What can an antibody do with two tyrosines side by side in a loop, next to strands where oily and charged side chains mix? That is the site on our target, the ribosomal protein bS18-alanine N-acetyltransferase from Acholeplasma, an enzyme that acetylates a ribosomal protein. No binding effect described here has been measured; structures and outcomes alike are computed predictions, and whether any design really binds is unknown.

Target sequence: MIIKASKEYIKKIIEIELDALGHTLGESFFELEMDNPFSRIYLYEKDNEFVGYISLRIVDEKAELLNFGVKKLYQNQGIGQKIFSFVLEELKKEKVKTLILEVRSKNHTAIHFYQKFGGKKIHELKNYYGDDDAHIYLLEVK
Starting antibody, heavy chain and light chain: VH: QVQLQESGPGLVAPSQSLSITCTVSGFPLTNYGVNWVRQPPGKGLEWLGMINRYGVTSYNSALKSRLSISKDNSKSQVFLKMNSLHTDDTARYYCARERLFIPAYWGQGTTLTVSS VL: DIVLTQSPASLSASVGETVTITCRASGNVDYSVAWYQQKQGKSPQLLVYYNFLLGDGVPSRFSGSGSGTQYSLKINSLQPDDFGSYYCQHLYDSTMTFGGGTKLEIK

The two are predicted to dock like this:
Amino acid sequence: MIIKASKEYIKKIIEIELDALGHTLGESFFELEMDNPFSRIYLYEKDNEFVGYISLRIVDEKAELLNFGVKKLYQNQGIGQKIFSFVLEELKKEKVKTLILEVRSKNHTAIHFYQKFGGKKIHELKNYYGDDDAHIYLLEVK
Amino acid sequence: QVQLQESGPGLVAPSQSLSITCTVSGFPLTNYGVNWVRQPPGKGLEWLGMINRYGVTSYNSALKSRLSISKDNSKSQVFLKMNSLHTDDTARYYCARERLFIPAYWGQGTTLTVSS
Amino acid sequence: DIVLTQSPASLSASVGETVTITCRASGNVDYSVAWYQQKQGKSPQLLVYYNFLLGDGVPSRFSGSGSGTQYSLKINSLQPDDFGSYYCQHLYDSTMTFGGGTKLEIK
């Protein structure tokens, strides 16, 4: 089940980030982000637990992915695809045309995932991570 | 809310060093990079360098030998150091948080005058 | 390094007109171009990034276009508040350069 997040869920989002990504945007970030009318943050619930989330912003016809994660125990069960497909439908309803995001060049799983949804690489940032390049992807919202 | 505030010495003699601090709030430095840009009086913008969320730096190639950018994530501070100042270094100095690697959210800037 | 050449260096236009500012790069920068507005005495404000994405709160009458080495910022229906300086900026590898700027004066 997917719900739109509110400030009461900030600690749950941080738990997902730390589990899935090893770092977090932080509590103060989400306090401000929840007040941003352009922000869209969704949670995925399974077995009475929030196990995945996605955070993005929409300005006019363009969206920007801020963060996206699924808890490790729940990965490879199609949850990421369910979250991303839901968001693409929401973006379509809001008449958004494009979604832009970054990914590590060595993260072949995430790159394959975004390409499966029609994402195309539009730029590379050399040595952005210190040990890897960043790839910038653009997805058209149909 | 994203905020950046530059603070520096205001007036410095030639040949000395500049140290400017960018204090940030509303975002963690672990997740966002910060750029330094300067603007001499009546002139255009000049990119100085950046430090990304991972602590990796890059610099304007013409100024690289004189520049150092560092940060303290726990204090929410980014530091710009420039050595061997000339009067040509007189400018307004800005820090700016990135949005998808582009300087997007700017401080109000702080003025440096290099004069004897 | 990539050099950005903006034209014109200055421009006068009337409220309601459509204006175009051009940015030519000395090498291919693909989509890695941004545009900034700076009003006198103020910090720069991001208008467009990656050639076509609008910055936060930027009205759709601003738009970017171009590819390769040729890029443009278009301002439809010029408003009194639009006067000031405009800068293009590129991202190439991990370095950046700004164009020389265009001063827009509204009559």
């Amino acid at each position: 089940m997917i719900i739109k997040a509110s400030k009461e869920y900030i600690k749950k989002i941080i738990e997902i980030e730390l589990d899935a990504l090893g770092h977090t945007l932080g509590e103060s970030f989400f306090e401000l982000e929840m007040d941003n009318p352009f922000s869209r943050i969704y949670l995925y619930e399974k077995d009475n637990e929030f196990v995945g989330y996605i955070s993005l912003r929409i300005v006019d016809e363009k969206a920007e992915l801020l963060n996206f994660g699924v808890k490790k125990l729940y990965q490879n069960q199609g949850i990421g695809q369910k979250i991303f497909s839901f968001v693409l439908e929401e973006l379509k309803k809001e008449k958004v045309k494009t979604l832009i995001l970054e990914v590590r060049s060595k993260n072949h799983t995430a790159i394959h995932f975004y390409q499966k949804f029609g994402g195309k690489k539009i730029h590379e940032l050399k040595n952005y991570y210190g040990d890897d390049d960043a790839h910038i992807y653009l997805l058209e919202v149909k | 809310q994203v905020q950046l505030q530059e603070s520096g010495p205001g007036l410095v003699a030639p040949s000395q060093s500049l140290s400017i601090t960018c204090t940030v709030s509303g975002f963690p430095l672990t997740n966002y990079g910060v750029n330094w840009v300067r603007q001499p009086p009546g002139k255009g913008l000049e990119w100085l360098g950046m430090i990304n969320r991972y602590g990796v730096t890059s610099y304007n190639s013409a100024l690289k030998s004189r520049l150092s950018i560092s940060k303290d994530n726990s204090k929410s501070q980014v530091f710009l150091k420039m050595n061997s100042l000339h009067t040509d270094d007189t400018a307004r100095y800005y820090c700016a948080r990135e949005r998808l690697f582009i300087p997007a959210y700017w401080g109000q800037g702080t003025t440096l005058t290099v004069s004897s | 390094d990539i050099v950005l050449t903006q034209s014109p260096a200055s421009l006068s236009a009337s409220v309601g007109e459509t204006v175009t500012i051009t940015c030519r790069a000395s090498g291919n920068v693909d989509y890695s171009v941004a545009w900034y507005q700076q009003k006198q005495g103020k910090s720069p404000q991001l208008l467009v990034y990656y050639n076509f994405l609008l910055g936060d709160g930027v009205p759709s009458r601003f738009s970017g276009s171009g590819s390769g080495t040729q890029y443009s910022l278009k301002i439809n229906s010029l408003q009194p508040d639009d006067f000031g300086s405009y800068y293009c900026q590129h991202l190439y590898d991990s370095t950046m350069t700004f164009g020389g700027g265009t001063k827009l004066e509204i009559k």

Residues are counted straight along each chain, not by an antibody numbering scheme. The tyrosines are the target's Tyr128 and Tyr129. Around them lie the acids Glu64 and Glu102, the bases Arg57, Lys62 and Lys126, and nonpolar residues such as Ile100, Leu125 and Ile136. In the starting model, the heavy chain covers the tyrosine loop and the acids, while the light chain covers His123, Lys126 and the strands near Lys62. Each mutant below is compared with the parent sequence, the best design so far.

What happens when heavy-chain Arg53Ile in CDR-H2 joins light-chain Leu54Phe in CDR-L2 and light-chain Ser94Arg in CDR-L3?

Prediction: this mutant comes out behind, so the parent sequence stays. In the parent, heavy-chain Arg53 forms a salt bridge with the target's Glu102, light-chain Ser94 hydrogen-bonds to the backbone of Lys126, and light-chain Leu54 only grazes Lys62. The mutant's placement is too uncertain to read new contacts. One likely cost is that uncharged isoleucine cannot pair with Glu102.

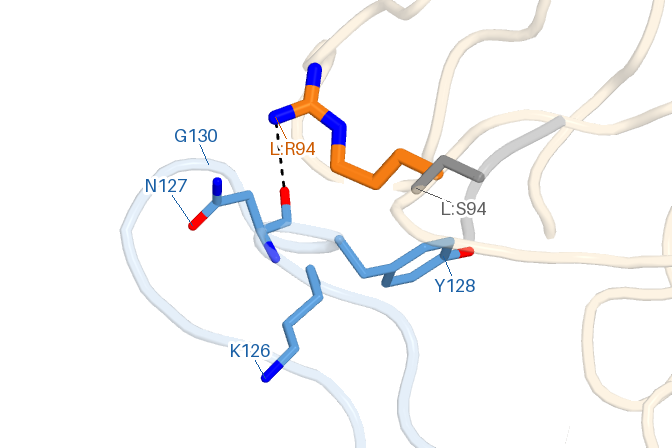
Light-chain Ser94Arg near the target's Lys126, Asn127, Tyr128 and Gly130, with the old side chain gray, the new one orange and target residues blue. Each close-up shows one of several predicted models, with close polar atoms joined by dashes; some don't hold up in repeat predictions, and the text doesn't count them.

Can a tyrosine stand in for a charged residue? Try heavy-chain Arg99Tyr in CDR-H3 + light-chain Phe52Gln + light-chain Leu54Tyr, both in CDR-L2.

Prediction: the mutant comes out level with the parent sequence, which is kept. Heavy-chain Arg99 has a salt bridge with the target's Glu64 but sits close to the like-charged Arg57; Tyr99 keeps only packing on Glu64. Light-chain Gln52 loses a glancing touch on Lys62, while the backbone of Tyr54 gains a hydrogen bond to it. Perhaps losing the attraction and the repulsion together roughly balances out.

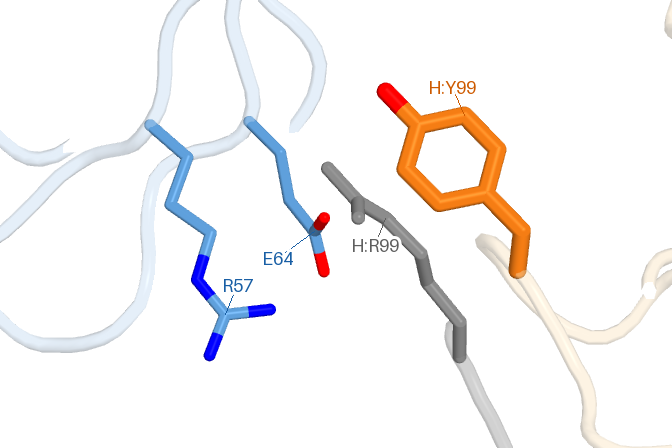
Heavy-chain Arg99Tyr beside the target's Arg57 and Glu64.

If one tyrosine is removed and another added nearby, does the position matter? The mutations are heavy-chain Tyr54Ala in CDR-H2 + heavy-chain Leu100Tyr in CDR-H3.

Prediction: again the result is level, and the parent sequence remains. Ala54 still packs against the target's Tyr129 but leaves Tyr128. Tyr100 keeps Leu100's packing on Glu64 and Ile100, reaches Leu101 and Ile136, and hydrogen-bonds to the backbone of Ile100. The larger aromatic ring at 100 may compensate for the one lost at 54.

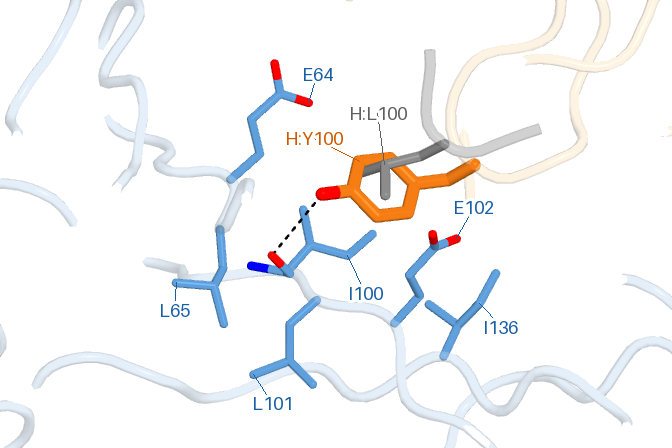
Heavy-chain Leu100Tyr among the target's Glu64, Leu65, Ile100, Leu101, Glu102 and Ile136.

Would more nonpolar bulk help around the tyrosine loop? Consider heavy-chain Asn52Trp + heavy-chain Val56Leu, both in CDR-H2, with light-chain Asp93Leu in CDR-L3.

Prediction: behind the parent sequence, which carries on unchanged. Heavy-chain Asn52 packs on the target's Tyr128 and hydrogen-bonds to its backbone; Val56 and light-chain Asp93 make only light contact with the loop and its neighbors. No trustworthy arrangement emerges for the mutant. Tryptophan lacks asparagine's amide group, so it may not replace that hydrogen bond.

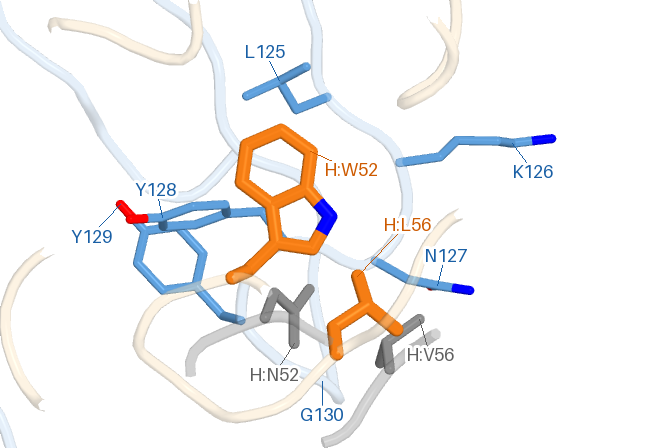
Heavy-chain Val56Leu and Asn52Trp near the target's Leu125, Lys126, Asn127, Tyr128, Tyr129 and Gly130.

How much can a very small change do? Here heavy-chain Glu98Asp + heavy-chain Ala104Ser both fall in CDR-H3.

Prediction: the mutant comes out far ahead and becomes the new parent sequence. Yet Asp98 loses Glu98's hydrogen bond to the target's Tyr128, and residue 104 has no steady contact before or after. The whole pose shifts instead: heavy-chain Arg99 adds a salt bridge with Glu102 and a hydrogen bond to the backbone of Leu65, while Leu100 moves from Glu64 to Glu102. Arginine's positive charge suits these acids, which may contribute, but the two mutations are not separated.

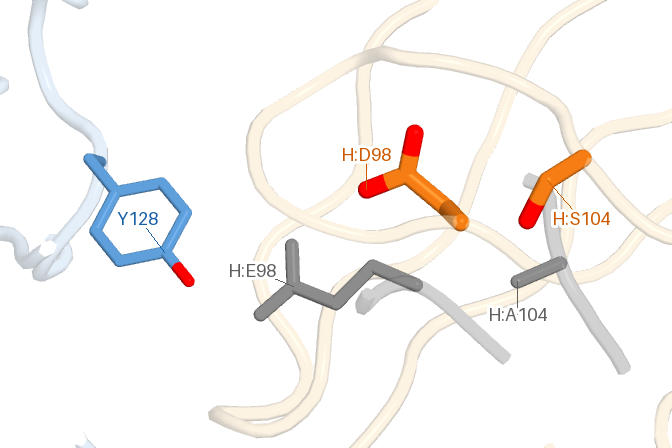
Heavy-chain Glu98Asp and Ala104Ser, with the target's Tyr128.

Now that the pose has moved, what do heavy-chain Tyr54Trp in CDR-H2 and heavy-chain Leu100Asn in CDR-H3 do together?

Prediction: they leave the mutant behind, and the parent sequence is retained. Trp54 keeps both target tyrosines and adds His23. Asn100 gives up Leu100's packing on Ile100 and Glu102, keeps Leu125 and Ile136, and gains a hydrogen bond to Tyr128. Polar asparagine probably suits this largely nonpolar patch less well than leucine does.

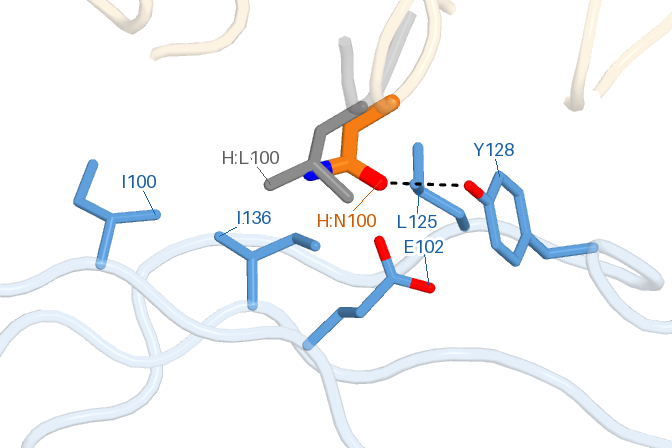
Heavy-chain Leu100Asn among the target's Ile100, Glu102, Leu125, Tyr128 and Ile136.

What if charge is removed from one loop and added to another? The mutant carries heavy-chain Arg99Ile in CDR-H3 + light-chain Leu91Phe + light-chain Ser94Asp, the latter two in CDR-L3.

Prediction: it comes out far behind, leaving the parent sequence in place. Arg99's salt bridges with the target's Glu64 and Glu102 vanish, along with its bond to the backbone of Leu65; Ile99 merely brushes Glu64. Light-chain Phe91 still packs on His123 and Leu125, but Asp94 loses Ser94's hydrogen bond to the backbone of Lys126. In this pose, an uncharged side chain at 99 probably wastes the two acids.

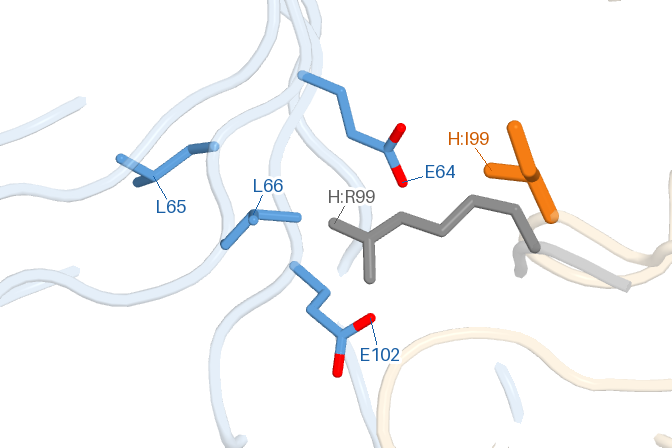
Heavy-chain Arg99Ile near the target's Glu64, Leu65, Leu66 and Glu102.

Can polar side chains take over at two packing positions, with heavy-chain Tyr54Asn in CDR-H2 + light-chain Leu53Arg in CDR-L2?

Prediction: far behind, so the parent sequence holds. Heavy-chain Tyr54 packs on the target's Tyr128 and Tyr129, and light-chain Leu53 on Thr98 and Leu138. The mutant has no dependable pose in which to see what replaces them. A charged arginine is likely a poor partner for Leu138.

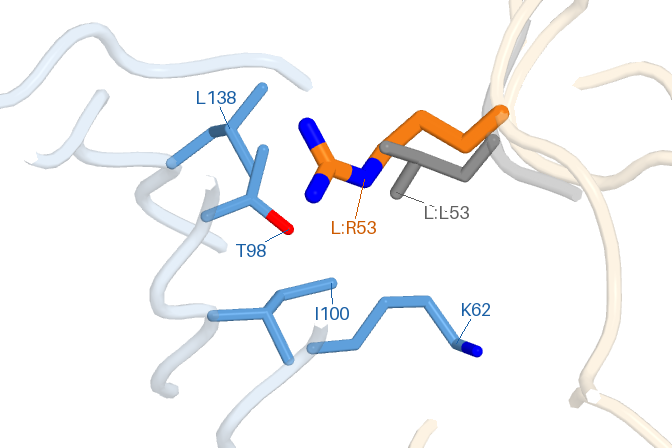
Light-chain Leu53Arg, laid onto the earlier design's pose, near the target's Lys62, Thr98, Ile100 and Leu138.

Suppose that same leucine turns aromatic while a tyrosine becomes histidine: heavy-chain Tyr32His in CDR-H1 + light-chain Leu53Phe in CDR-L2. Where do the two side chains go?

Prediction: the mutant comes out behind, and the parent sequence survives. Heavy-chain Tyr32 hydrogen-bonds to the target's Arg57 and Glu64, whereas His32 only skims Phe29. Light-chain Phe53 leaves Thr98 and Leu138 for Lys62, Ala63 and Ile100. Nearby, the backbone of light-chain Leu54 loses its hydrogen bond to Lys62. Phenylalanine may simply be too large for leucine's spot.

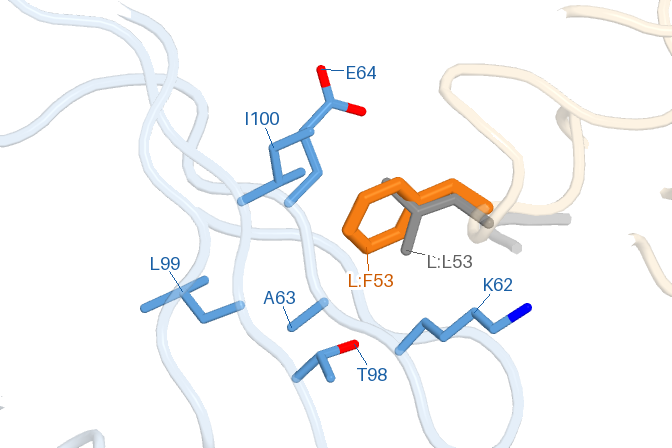
Light-chain Leu53Phe, with the old binder laid onto the new pose, near the target's Lys62, Ala63, Glu64, Thr98, Leu99 and Ile100.

Can a smaller, stiffer residue replace an aromatic one? The mutations are heavy-chain Phe101Pro + light-chain Ser94Asn, one in each chain's CDR3.

Prediction: ahead of its predecessor, this mutant becomes the parent sequence. Pro101 still packs on the target's Leu125 but releases Tyr128. Asn94 preserves the side-chain hydrogen bond to the backbone of Lys126, and light-chain Tyr50 gains Ile136. Meanwhile heavy-chain Arg99 loses its salt bridge with Glu102 and its bond to Leu65. The contacts do not explain the gain; proline's rigidity might help the loop, but that is only a guess.

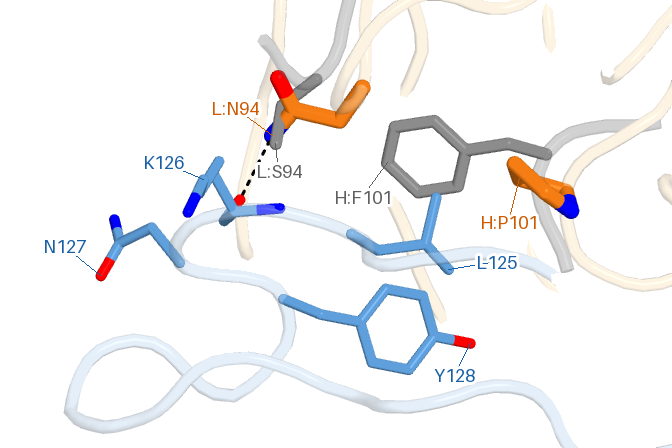
Light-chain Ser94Asn and heavy-chain Phe101Pro near the target's Leu125, Lys126, Asn127 and Tyr128.

What does trimming two side chains cost or save, with heavy-chain Asn52Ala in CDR-H2 + light-chain Leu91Ser in CDR-L3?

Prediction: the mutant falls far behind, and the parent sequence is unchanged. Ala52 still packs on the target's Tyr128 but drops the hydrogen bond to its backbone. Ser91 loses Leu91's packing on His123 and Leu125, though its own backbone now hydrogen-bonds to His123. Alanine has no polar group to replace asparagine's, a likely part of the loss.

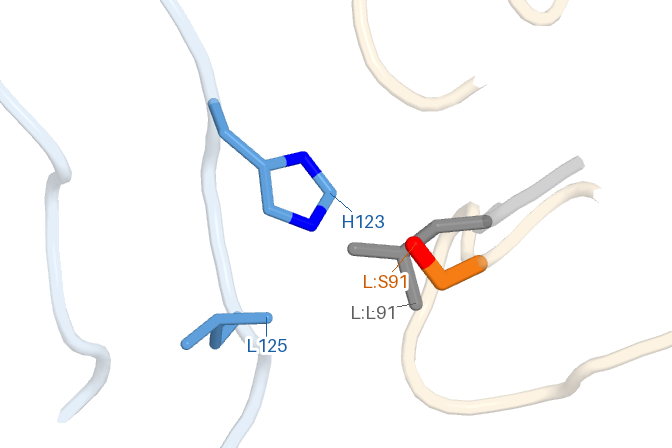
Light-chain Leu91Ser near the target's His123 and Leu125.

Does the serine fare differently in other company? Take heavy-chain Arg53Lys in CDR-H2 + light-chain Leu91Ser + light-chain Asp93Gly in CDR-L3.

Prediction: this one comes out behind too, and the parent sequence stands. Lys53 makes a salt bridge with the target's Glu102, which Arg53 only grazes in this parent. But Ser91 barely meets His123, Gly93 loses a backbone hydrogen bond to His123, and Asn94 lets go of the Lys126 backbone. Small, polar serine probably cannot fill leucine's nonpolar role.

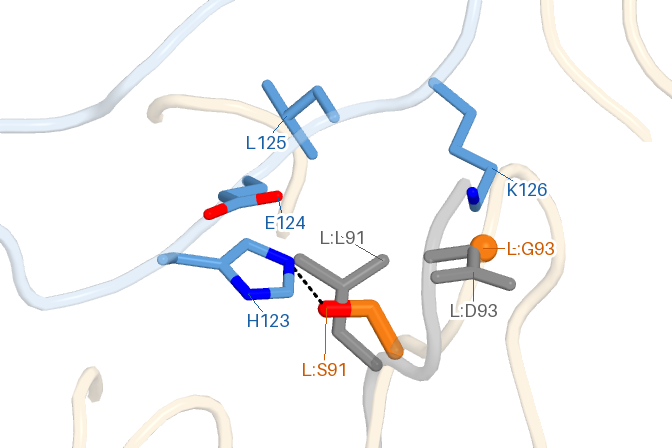
Light-chain Asp93Gly and Leu91Ser near the target's His123, Glu124, Leu125 and Lys126.

What if the proline is turned back, as heavy-chain Pro101Phe in CDR-H3, alongside light-chain Leu53Thr in CDR-L2?

Prediction: far behind, with the parent sequence kept. Phe101 packs on the target's Leu125 just as Pro101 does, and heavy-chain Arg99 even regains its salt bridge with Glu102. Light-chain Thr53, however, abandons Thr98 and Leu138 for Lys62. More polar than leucine, threonine may be less at home beside Leu138.

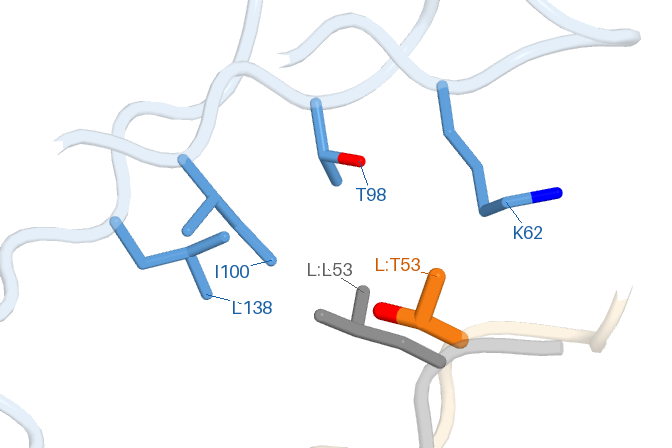
Light-chain Leu53Thr near the target's Lys62, Thr98, Ile100 and Leu138.

How tolerant is the light chain around His123? Its mutations here are Ser32Arg in CDR-L1 + Tyr50Ile in CDR-L2 + Leu91Met in CDR-L3.

Prediction: the mutant comes out far behind, and the parent sequence persists. Arg32 keeps Ser32's hydrogen bond and packing with the target's His123. Ile50 retains Ile122 but loses Ile100, His123 and Ile136, while Met91 loses Leu125 and hardly reaches His123. Isoleucine lacks tyrosine's broad ring, which may be why it spans less of the patch.

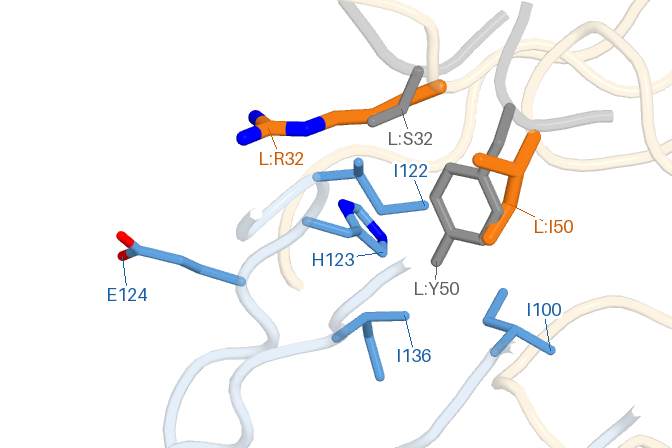
Light-chain Tyr50Ile and Ser32Arg near the target's Ile100, Ile122, His123, Glu124 and Ile136.

Do residues at the edge matter? Try light-chain Tyr49Val, in the framework, + light-chain Leu54Phe in CDR-L2.

Prediction: far behind, so the parent sequence remains. Tyr49 only skims the target's Lys62 and Ile100, and the backbone of Leu54 hydrogen-bonds to Lys62. The mutant's pose is not reliable enough to compare. Such modest parent contacts do not account for so large a drop.

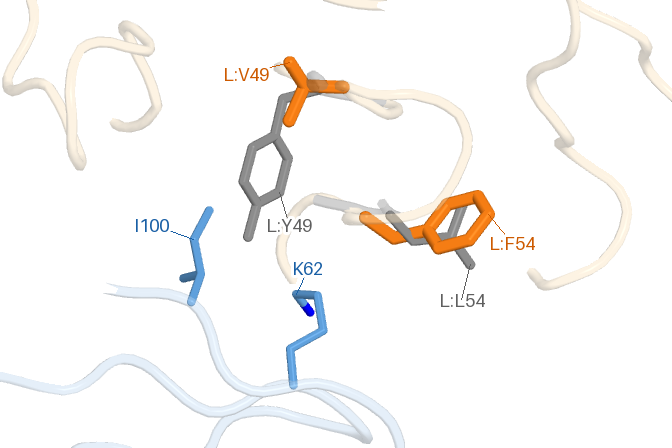
Light-chain Leu54Phe and Tyr49Val, laid onto the earlier design's pose, near the target's Lys62 and Ile100.

What if heavy-chain Arg53Lys in CDR-H2 and light-chain Asp93Gly in CDR-L3 return, now with light-chain Ser32Gly in CDR-L1 and Leu91 left intact?

Prediction: the mutant comes out ahead and becomes the parent sequence. Lys53 again forms a salt bridge with the target's Glu102. Gly32 gives up Ser32's hydrogen bond to His123, but the backbone of light-chain Leu91 gains one. Gly93 swaps its contacts for a backbone-to-backbone hydrogen bond with Lys126, as Asn94 loses its own bond there. Lysine's charge suits Glu102, a plausible help, though no single mutation can claim the gain.

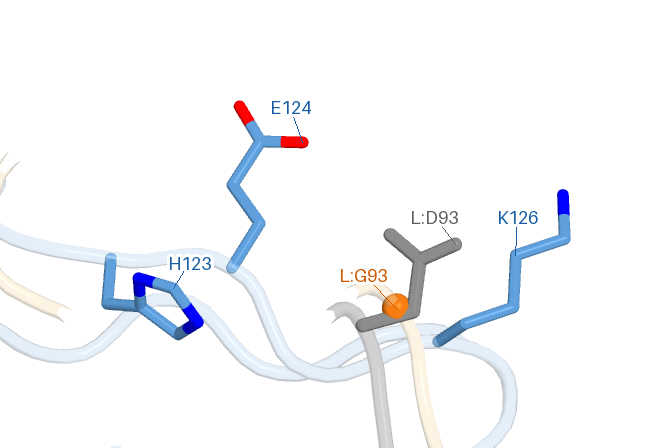
Light-chain Asp93Gly near the target's His123, Glu124 and Lys126.

And if heavy-chain Asn52Ala in CDR-H2, heavy-chain Pro101Leu in CDR-H3 and light-chain Leu91Ser in CDR-L3 are combined?

Prediction: far behind; the parent sequence is not replaced. Ala52 loses the hydrogen bond to the backbone of the target's Tyr128, while Leu101 packs on Leu125 as Pro101 does. Ser91 keeps the backbone hydrogen bond to His123 but not the packing on His123 and Leu125. Since that backbone bond survives, the missing nonpolar side chain is the likelier cost at 91.

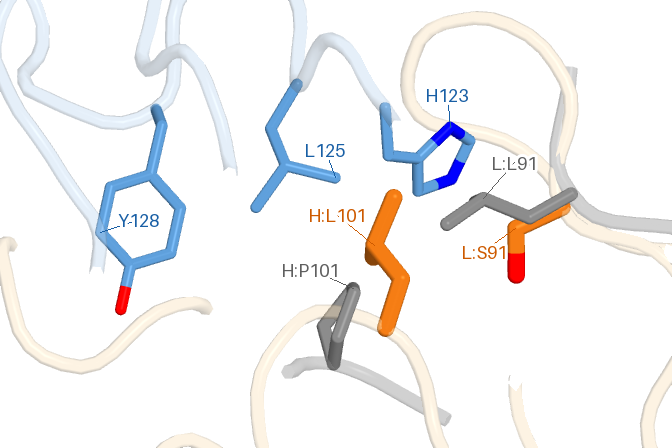
Light-chain Leu91Ser and heavy-chain Pro101Leu near the target's His123, Leu125 and Tyr128.

The overall best is therefore the mutant that brought in Lys53, Gly32 and Gly93, on top of the earlier gains. It comes out far ahead of the starting design in the prediction.

Final antibody, heavy chain and light chain: VH: QVQLQESGPGLVAPSQSLSITCTVSGFPLTNYGVNWVRQPPGKGLEWLGMINKYGVTSYNSALKSRLSISKDNSKSQVFLKMNSLHTDDTARYYCARDRLPIPSYWGQGTTLTVSS VL: DIVLTQSPASLSASVGETVTITCRASGNVDYGVAWYQQKQGKSPQLLVYYNFLLGDGVPSRFSGSGSGTQYSLKINSLQPDDFGSYYCQHLYGNTMTFGGGTKLEIK

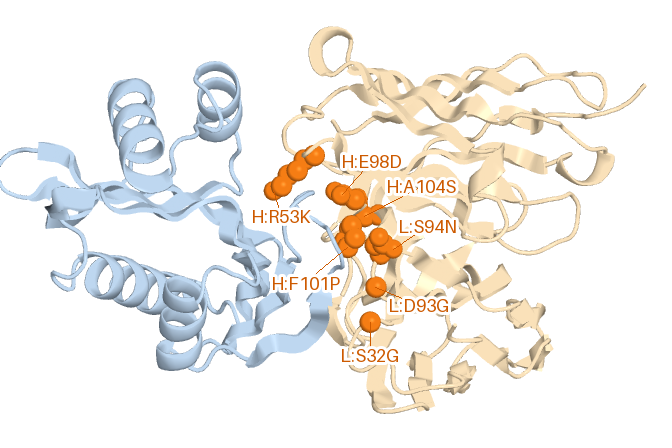
The whole final complex, with the target pale blue, the binder pale orange and the side chains that differ from the start shown as orange spheres.

So what does this target want from a binder? On the heavy chain, the predictions favor Asn52, whose side chain holds the backbone of Tyr128; tryptophan and alanine both come out behind there, always in company. An aromatic residue at 54 suits the tyrosine pair, although alanine alongside Leu100Tyr comes out level. A positive charge at 53 suits Glu102, and a largely nonpolar residue at 100 suits the neighboring strands. Proline is favored at 101, for reasons the contacts leave open.

On the light chain, the predictions favor leucine at 91, against His123 and Leu125, and at 53, against Thr98 and Leu138; every substitute tried at either position comes out behind, though never alone. Tyr50 offers a broad aromatic surface to the isoleucines and His123. Asparagine at 94 and glycine at 32 and 93 belong to the best design, but Asp93Gly also appears in a mutant that comes out behind, so its own effect is unsettled. What the predictions advise against is putting charge at 53 of the light chain, trimming Asn52, or giving up the nonpolar side chain at 91.